The binder covered a largely acidic surface of a TRAM domain-containing protein from Halobacteriales, made up of the helical N-terminal stretch, a second short helix with its neighbouring loops, and parts of several strands.

Target sequence: MTTEDTIEGKVVKIISSKEIVINKGEDDGIEEDMEFIVFEIGDVIEDPDTGEALGNVEHVKARVKPKHIQNEITIMRSAEITTKKTGIYGITNAGETKKVTKSIADRPEDEVDDKVKEGDLVRQKL

Starting antibody Fv: VH: QVQLVQSGAEVKKPGSSVKVSCKASGGIFRNYLISWVRQAPGQGLEWMGGIRVRSGRTNYAQKFQGRVTITADESTSTAYMELSSLRSEDTAVYYCARRMRSGFDNNGGLGVWGQGTLVTVSS VL: AIRMTQSPSSVSASVGDRVTITCRASQGNSNRVAWYQQKPGRAPKLLISTVSNLQSGVPSRFSGGGSGRGFTLTISSLQLEDFATYYCQQLHGGIRTFGQGTKVEIK

Binder residues carry HC for the heavy chain or LC for the light chain, and all others belong to the target; numbering is sequential along each chain. The structures and every shift in binding were computed, and none was checked by experiment.

## Trial 1: HC 52 and LC 91

HC Arg52His replaced a CDR-H2 arginine salt-bridged to Glu26, and LC Leu91Gln a CDR-L3 leucine resting on Asp27. Put simply, the pair was predicted to make the binder hold more tightly, and it was carried forward as the current lead.

Both new side chains only grazed the target, but HC Arg57 now lay against Glu26 and HC Leu33 against Asp28. The gain may have come from these neighbours settling in, though neither replacement was tested alone.

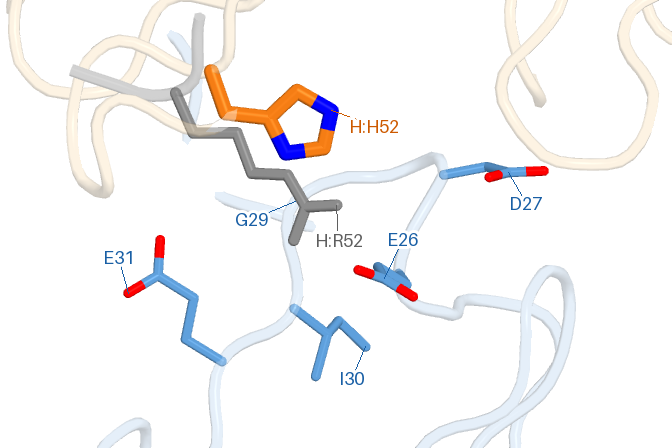
HC Arg52His, old side chain gray and new one orange, with target Glu26, Asp27 and Gly29 in blue. In every panel, a dashed line is a polar contact in that particular model; a bond that most other predictions lack is treated as absent in the text.

## Trial 2: HC 54 and 107

HC Arg54Gly removed a side chain that bridged to Glu31 and Asp33 and leaned on Met34. HC Asn107Tyr changed a CDR-H3 residue hydrogen-bonded to Lys24. The computed binding call was a loss.

The tyrosine stayed against Lys24 and bonded to Asn23, but the glycine hardly reached Glu31, and LC Arg32 lost its bonds to the target backbone. The new contacts probably could not repay the missing salt bridges.

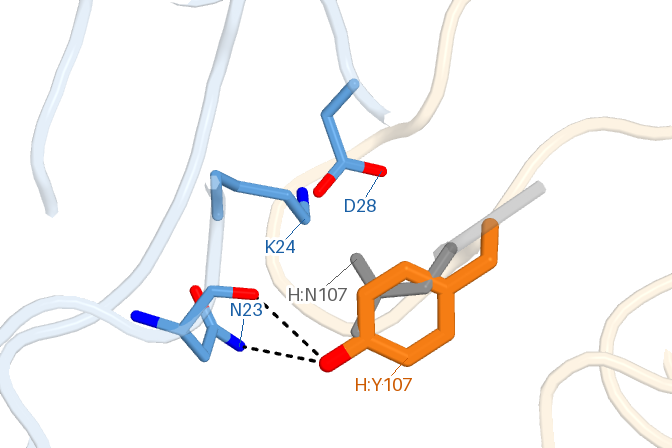
HC Asn107Tyr with target Asn23, Lys24 and Asp28.

## Trial 3: HC 57 and 104

HC Arg57His altered the salt-bridge partner of Glu26. HC Phe104Ser removed a CDR-H3 ring lying across Glu8, Gly9, Lys10, Phe39 and Leu121. With these replacements made, the current lead was predicted to remain much the better binder.

No reliable complex emerged. Serine cannot cover a partly hydrophobic patch as phenylalanine does, which likely mattered, although the weaker charge beside Glu26 may also have contributed.

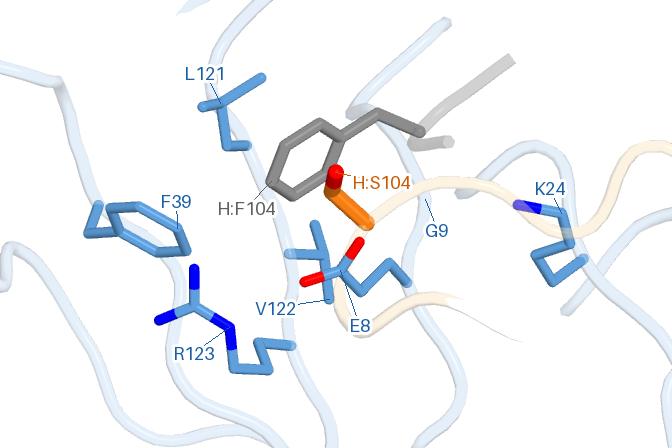
HC Phe104Ser, laid onto the earlier design's pose, with target Glu8, Phe39 and Leu121.

## Trial 4: LC 30 and 32

In CDR-L1, LC Ser30Arg replaced a serine hydrogen-bonded to Glu72. LC Arg32Asn replaced an arginine that paired with Asp28 and Glu72 and bonded to the backbones of Asn23 and Glu72. In predicted binding, this set stood far below the current lead.

Its placement was uncertain. Asparagine is probably too short, besides being neutral, to sustain that network, and a nearby arginine apparently did not compensate.

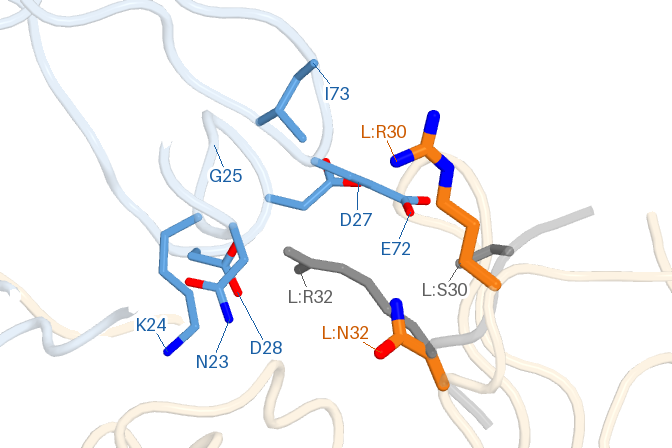
LC Ser30Arg and LC Arg32Asn with target Asn23, Asp28 and Glu72.

## Trial 5: HC 54 and LC 92

HC Arg54Ile exchanged the arginine serving Glu31, Asp33 and Met34, while LC His92Phe changed a histidine that brushed Asp27 and Glu72. In short, the binder was expected to stick less tightly.

The phenylalanine settled against Glu72, and HC Arg57 picked up Glu31, but the isoleucine found no lasting partner. A branched hydrocarbon seemed a poor match for this acidic loop.

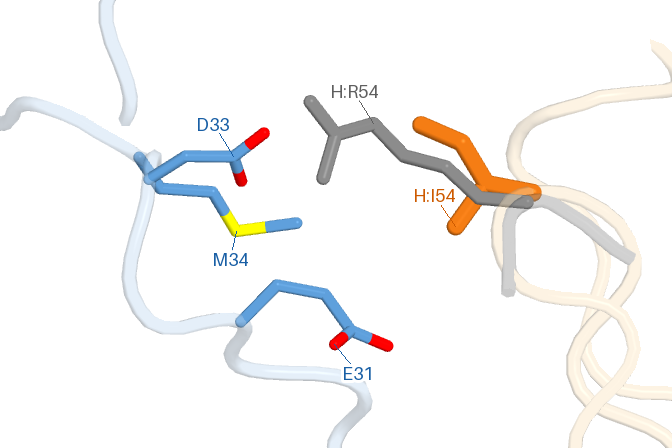
HC Arg54Ile with target Glu31, Asp33 and Met34.

## Trial 6: HC 54 and 103

HC Arg54Val replaced the same bridging arginine, and HC Gly103Arg added a long side chain where glycine had skimmed Glu8 and Lys24. The binding prediction came out as a large loss.

The variant could not be placed with confidence. Valine cannot form salt bridges, and the steeper fall than in the earlier HC Arg54 trials suggested that the new arginine also disturbed the fit of CDR-H3.

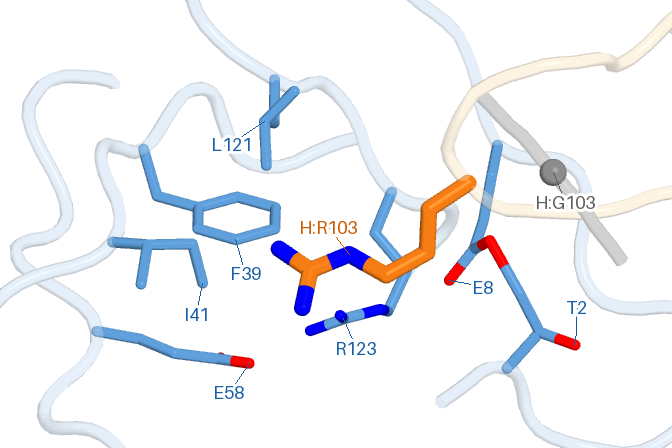
HC Gly103Arg, laid onto the earlier design's pose, with target Glu8, Phe39, Leu121 and Arg123.

## Trial 7: HC 26 and 31

In CDR-H1, HC Gly26Trp enlarged a residue with no stable target contact, and HC Asn31Gly removed a side chain resting on Asp5. Had these gone ahead, the modelled binder would have been far weaker than the current lead.

Neither new residue engaged the target, and HC Arg54 slipped off Met34. Losing the Asp5 contact may have hurt, but these modest changes did not explain so large a drop.

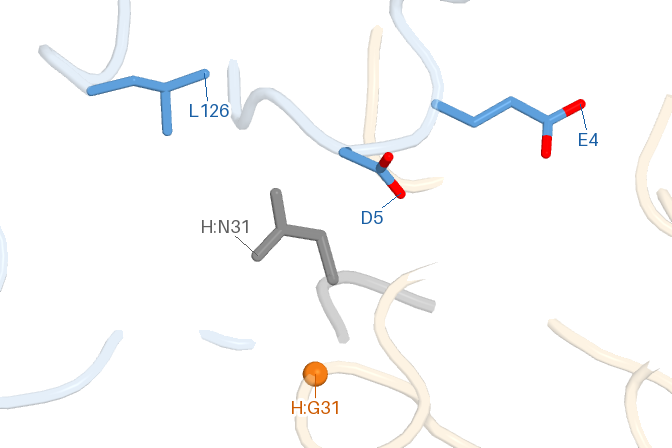
HC Asn31Gly with target Glu4, Asp5 and Leu126.

## Trial 8: HC 105 and LC 32

HC Asp105Pro replaced the aspartate paired with Lys10, and LC Arg32Gln the arginine linking Asn23, Asp28 and Glu72. This set underperformed the current lead by a wide predicted margin.

There was no dependable structure to inspect. Both replacements removed a complementary charge, and proline may also have strained CDR-H3, so either could have been responsible.

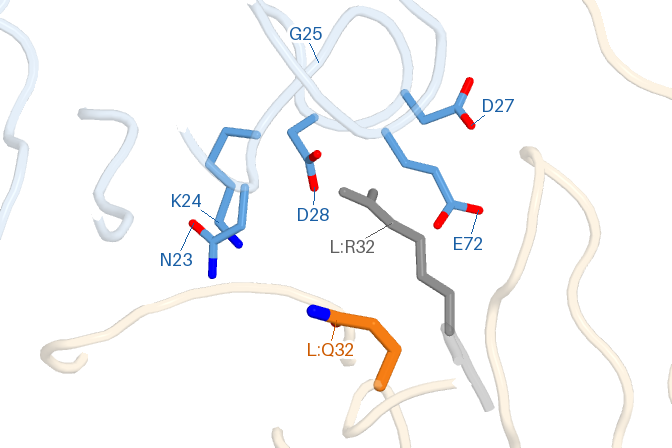
LC Arg32Gln with target Asn23, Asp28 and Glu72.

## Trial 9: HC 27 and 31

HC Gly27Val changed a glycine with no regular target partner, and HC Asn31His the asparagine lying against Asp5. Simply put, the predicted grip became much weaker.

The binding geometry was left unresolved. Valine may have restricted a backbone shape available to glycine, or histidine may have fitted poorly beside Asp5.

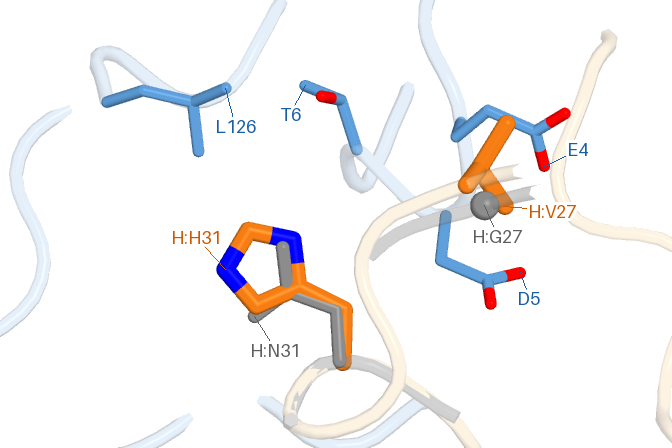
HC Gly27Val and HC Asn31His, laid onto the earlier design's pose, with target Glu4, Asp5 and Thr6.

## Trial 10: HC 26 and 28

HC Gly26Thr changed a glycine that made no consistent contact, and HC Ile28Thr an isoleucine that only brushed Asp5 and Leu126. The computed call on binding was a gain, and both replacements joined the current lead.

HC Thr26 still had no steady partner, but the HC Thr28 backbone hydrogen-bonded to Asp5. Elsewhere, HC Arg101 gained a main-chain bond with Glu8, and HC His52 closed onto Asp27. The small polar threonines may have helped CDR-H1 sit against the acidic N-terminus, though their contributions could not be separated.

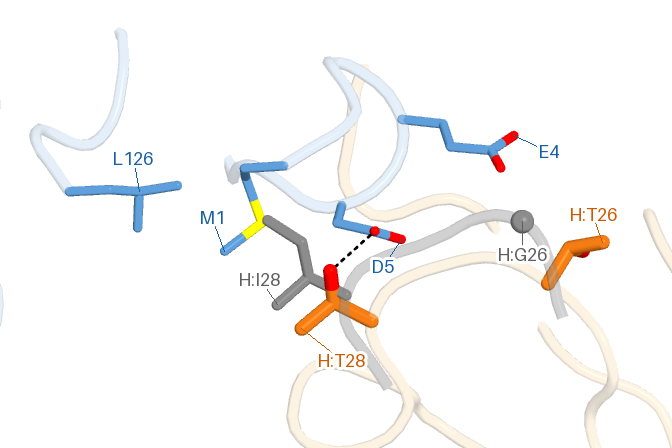
HC Gly26Thr and HC Ile28Thr with target Met1, Glu4, Asp5 and Leu126.

## Trial 11: HC 99 and LC 92

HC Arg99Gly removed an arginine salt-bridged to Asp28 but also close to the positive Lys24. LC His92Tyr changed the histidine at the edge of Asp27 and Glu72. With this pair in place, the variant was expected to bind far less well than the current lead.

No convincing arrangement was found. Any relief of repulsion from Lys24 was probably outweighed by losing the Asp28 bridge and loosening CDR-H3, though the tyrosine's part remained unknown.

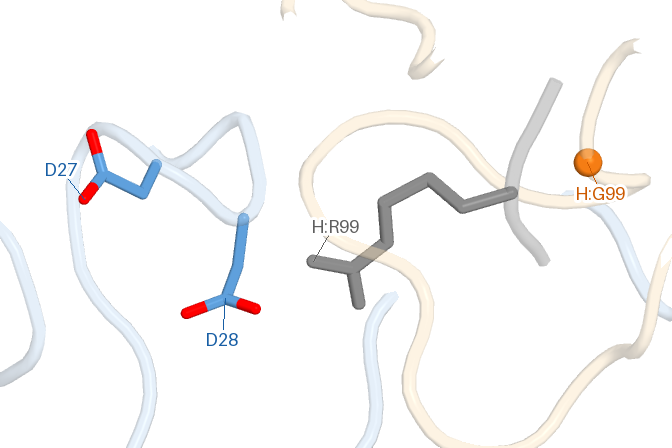
HC Arg99Gly with target Asp27 and Asp28.

## Trial 12: HC 103 and 105

HC Gly103Asp changed a glycine whose backbone now bonded to Glu8 and Lys24, and HC Asp105Asn neutralised the partner of Lys10. Against the current lead, the set fell far short in computed binding.

The new aspartate kept only the backbone bond to Lys24, and the Lys10 salt bridge became a hydrogen bond. HC His52 and LC Gln91 also eased off Asp27. Moving the negative charge likely cost attraction to Lys10 while adding repulsion near Glu8.

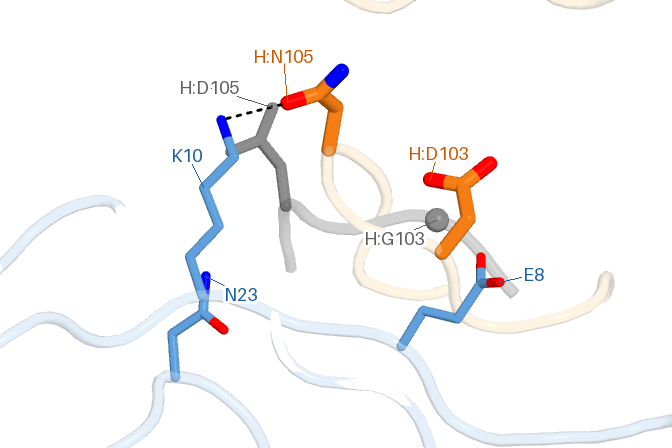
HC Gly103Asp and HC Asp105Asn with target Glu8, Lys10 and Asn23.

## Trial 13: HC 27 and LC 30

HC Gly27Leu enlarged a glycine grazing Asp5, and LC Ser30Trp the serine bonded to Glu72. In plain terms, the binder was predicted to hold on far less tightly.

The modelled complex was too uncertain to yield contacts. Both replacements put hydrophobic bulk near target carboxylates, where small residues probably fitted more easily.

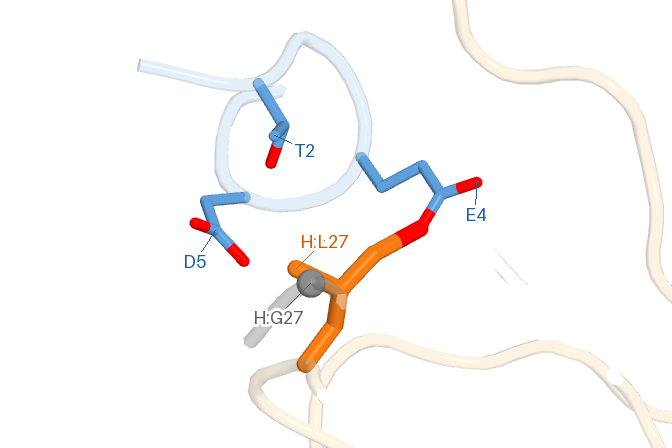
HC Gly27Leu with target Thr2, Glu4 and Asp5.

## Trial 14: HC 54 and 57

HC Arg54Lys and HC Arg57His changed the CDR-H2 arginines, the first paired with Glu31 and Asp33 and the second with Glu26. The predicted verdict on binding was a heavy loss.

No trustworthy pose resulted. Lysine keeps the charge but lacks arginine's broad hydrogen-bonding head, and histidine is shorter and mostly neutral, so both attachments may have suffered.

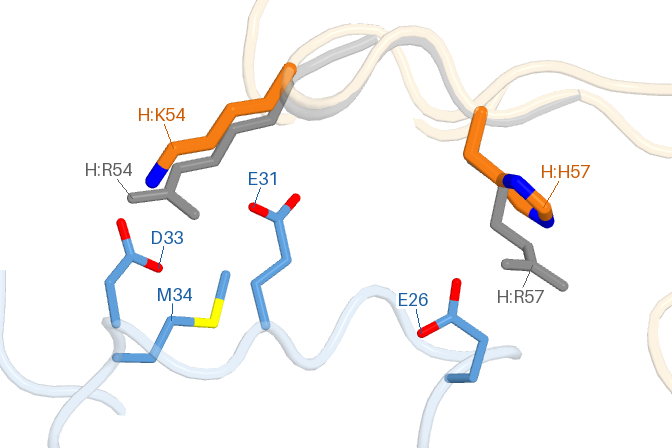
HC Arg54Lys and HC Arg57His, laid onto the earlier design's pose, with target Glu26, Glu31, Asp33 and Met34.

## Trial 15: HC 32 and 57

HC Tyr32Asp replaced a tyrosine lightly touching Asp5, and HC Arg57His again replaced the partner of Glu26. Had the pair been adopted, the result would have trailed the current lead badly in predicted binding.

Its position on the target was unclear. The aspartate may have repelled Asp5, and the recurrence of HC Arg57His in large losses pointed to the Glu26 bridge without isolating it.

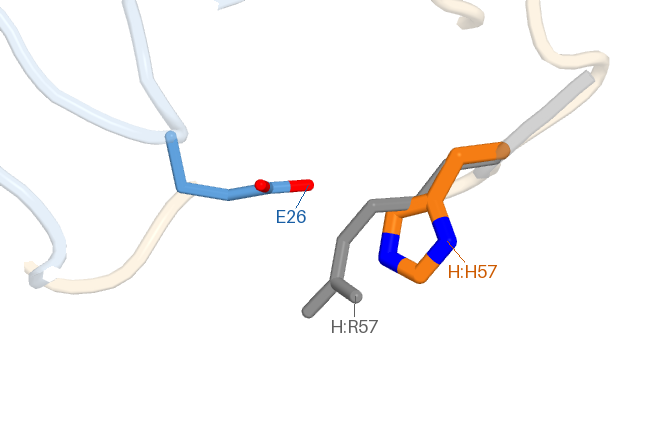
HC Arg57His, laid onto the earlier design's pose, with target Glu26.

## Trial 16: HC 99 and 105

HC Arg99Phe replaced the arginine bridged to Asp28, and HC Asp105Arg reversed the charge facing Lys10. The set's predicted standing was below the current lead.

The phenylalanine only skimmed Asp27 and Asp28, the arginine scarcely reached Asn23, and HC Ser102 lost its main-chain bond with Thr6. The missing salt bridges were the likely cause, though the contacts did not explain why the loss was milder than in other trials at these positions.

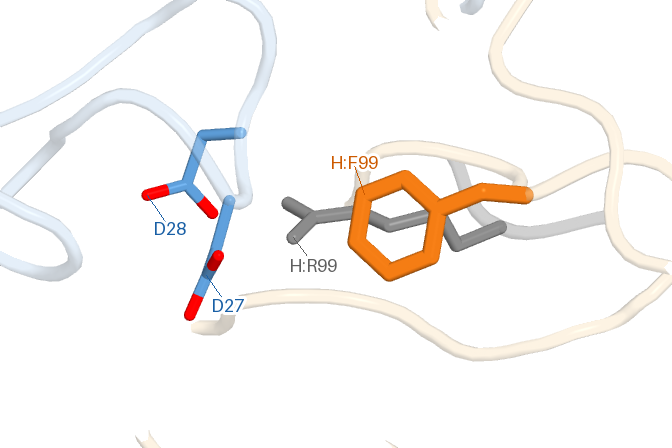
HC Arg99Phe with target Asp27 and Asp28.

## The resulting design and what the target favoured

The best design came from trial 10 and carried HC Gly26Thr, HC Ile28Thr, HC Arg52His and LC Leu91Gln. It was predicted to bind far better than the start, with moderate confidence in the modelled interface.

Final sequence: VH: QVQLVQSGAEVKKPGSSVKVSCKASTGTFRNYLISWVRQAPGQGLEWMGGIHVRSGRTNYAQKFQGRVTITADESTSTAYMELSSLRSEDTAVYYCARRMRSGFDNNGGLGVWGQGTLVTVSS VL: AIRMTQSPSSVSASVGDRVTITCRASQGNSNRVAWYQQKPGRAPKLLISTVSNLQSGVPSRFSGGGSGRGFTLTISSLQLEDFATYYCQQQHGGIRTFGQGTKVEIK

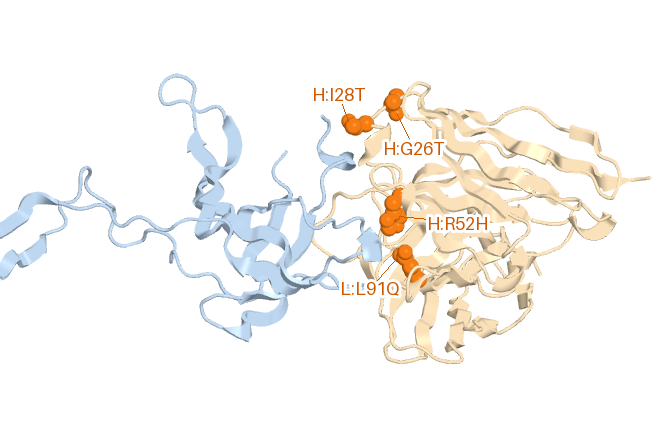
The whole final complex, target pale blue and binder pale orange, with side chains that differ from the start as orange spheres.

The predictions favoured arginines placed to reach particular carboxylates: HC Arg54 for Glu31 and Asp33, HC Arg57 for Glu26, HC Arg99 for Asp28, and LC Arg32 for Asp28 and Glu72. In CDR-H3 they favoured a glycine at HC 103, an aromatic ring at HC 104 over Phe39 and Leu121, and an acid at HC 105 for Lys10, with the backbone of HC Arg101 and HC Ser102 bonded along the target's N-terminal stretch.

Modest polar side chains suited HC 26, HC 28, HC 52 and LC 91, so not every starting salt bridge needed keeping. Because replacements always came in pairs, each single-position preference remained an inference. On that footing, the predictions argued against giving up the charge pairs above, replacing HC Asn31, adding bulk at HC 27, HC 103 or LC 30, and placing new acids beside Asp5 or Glu8.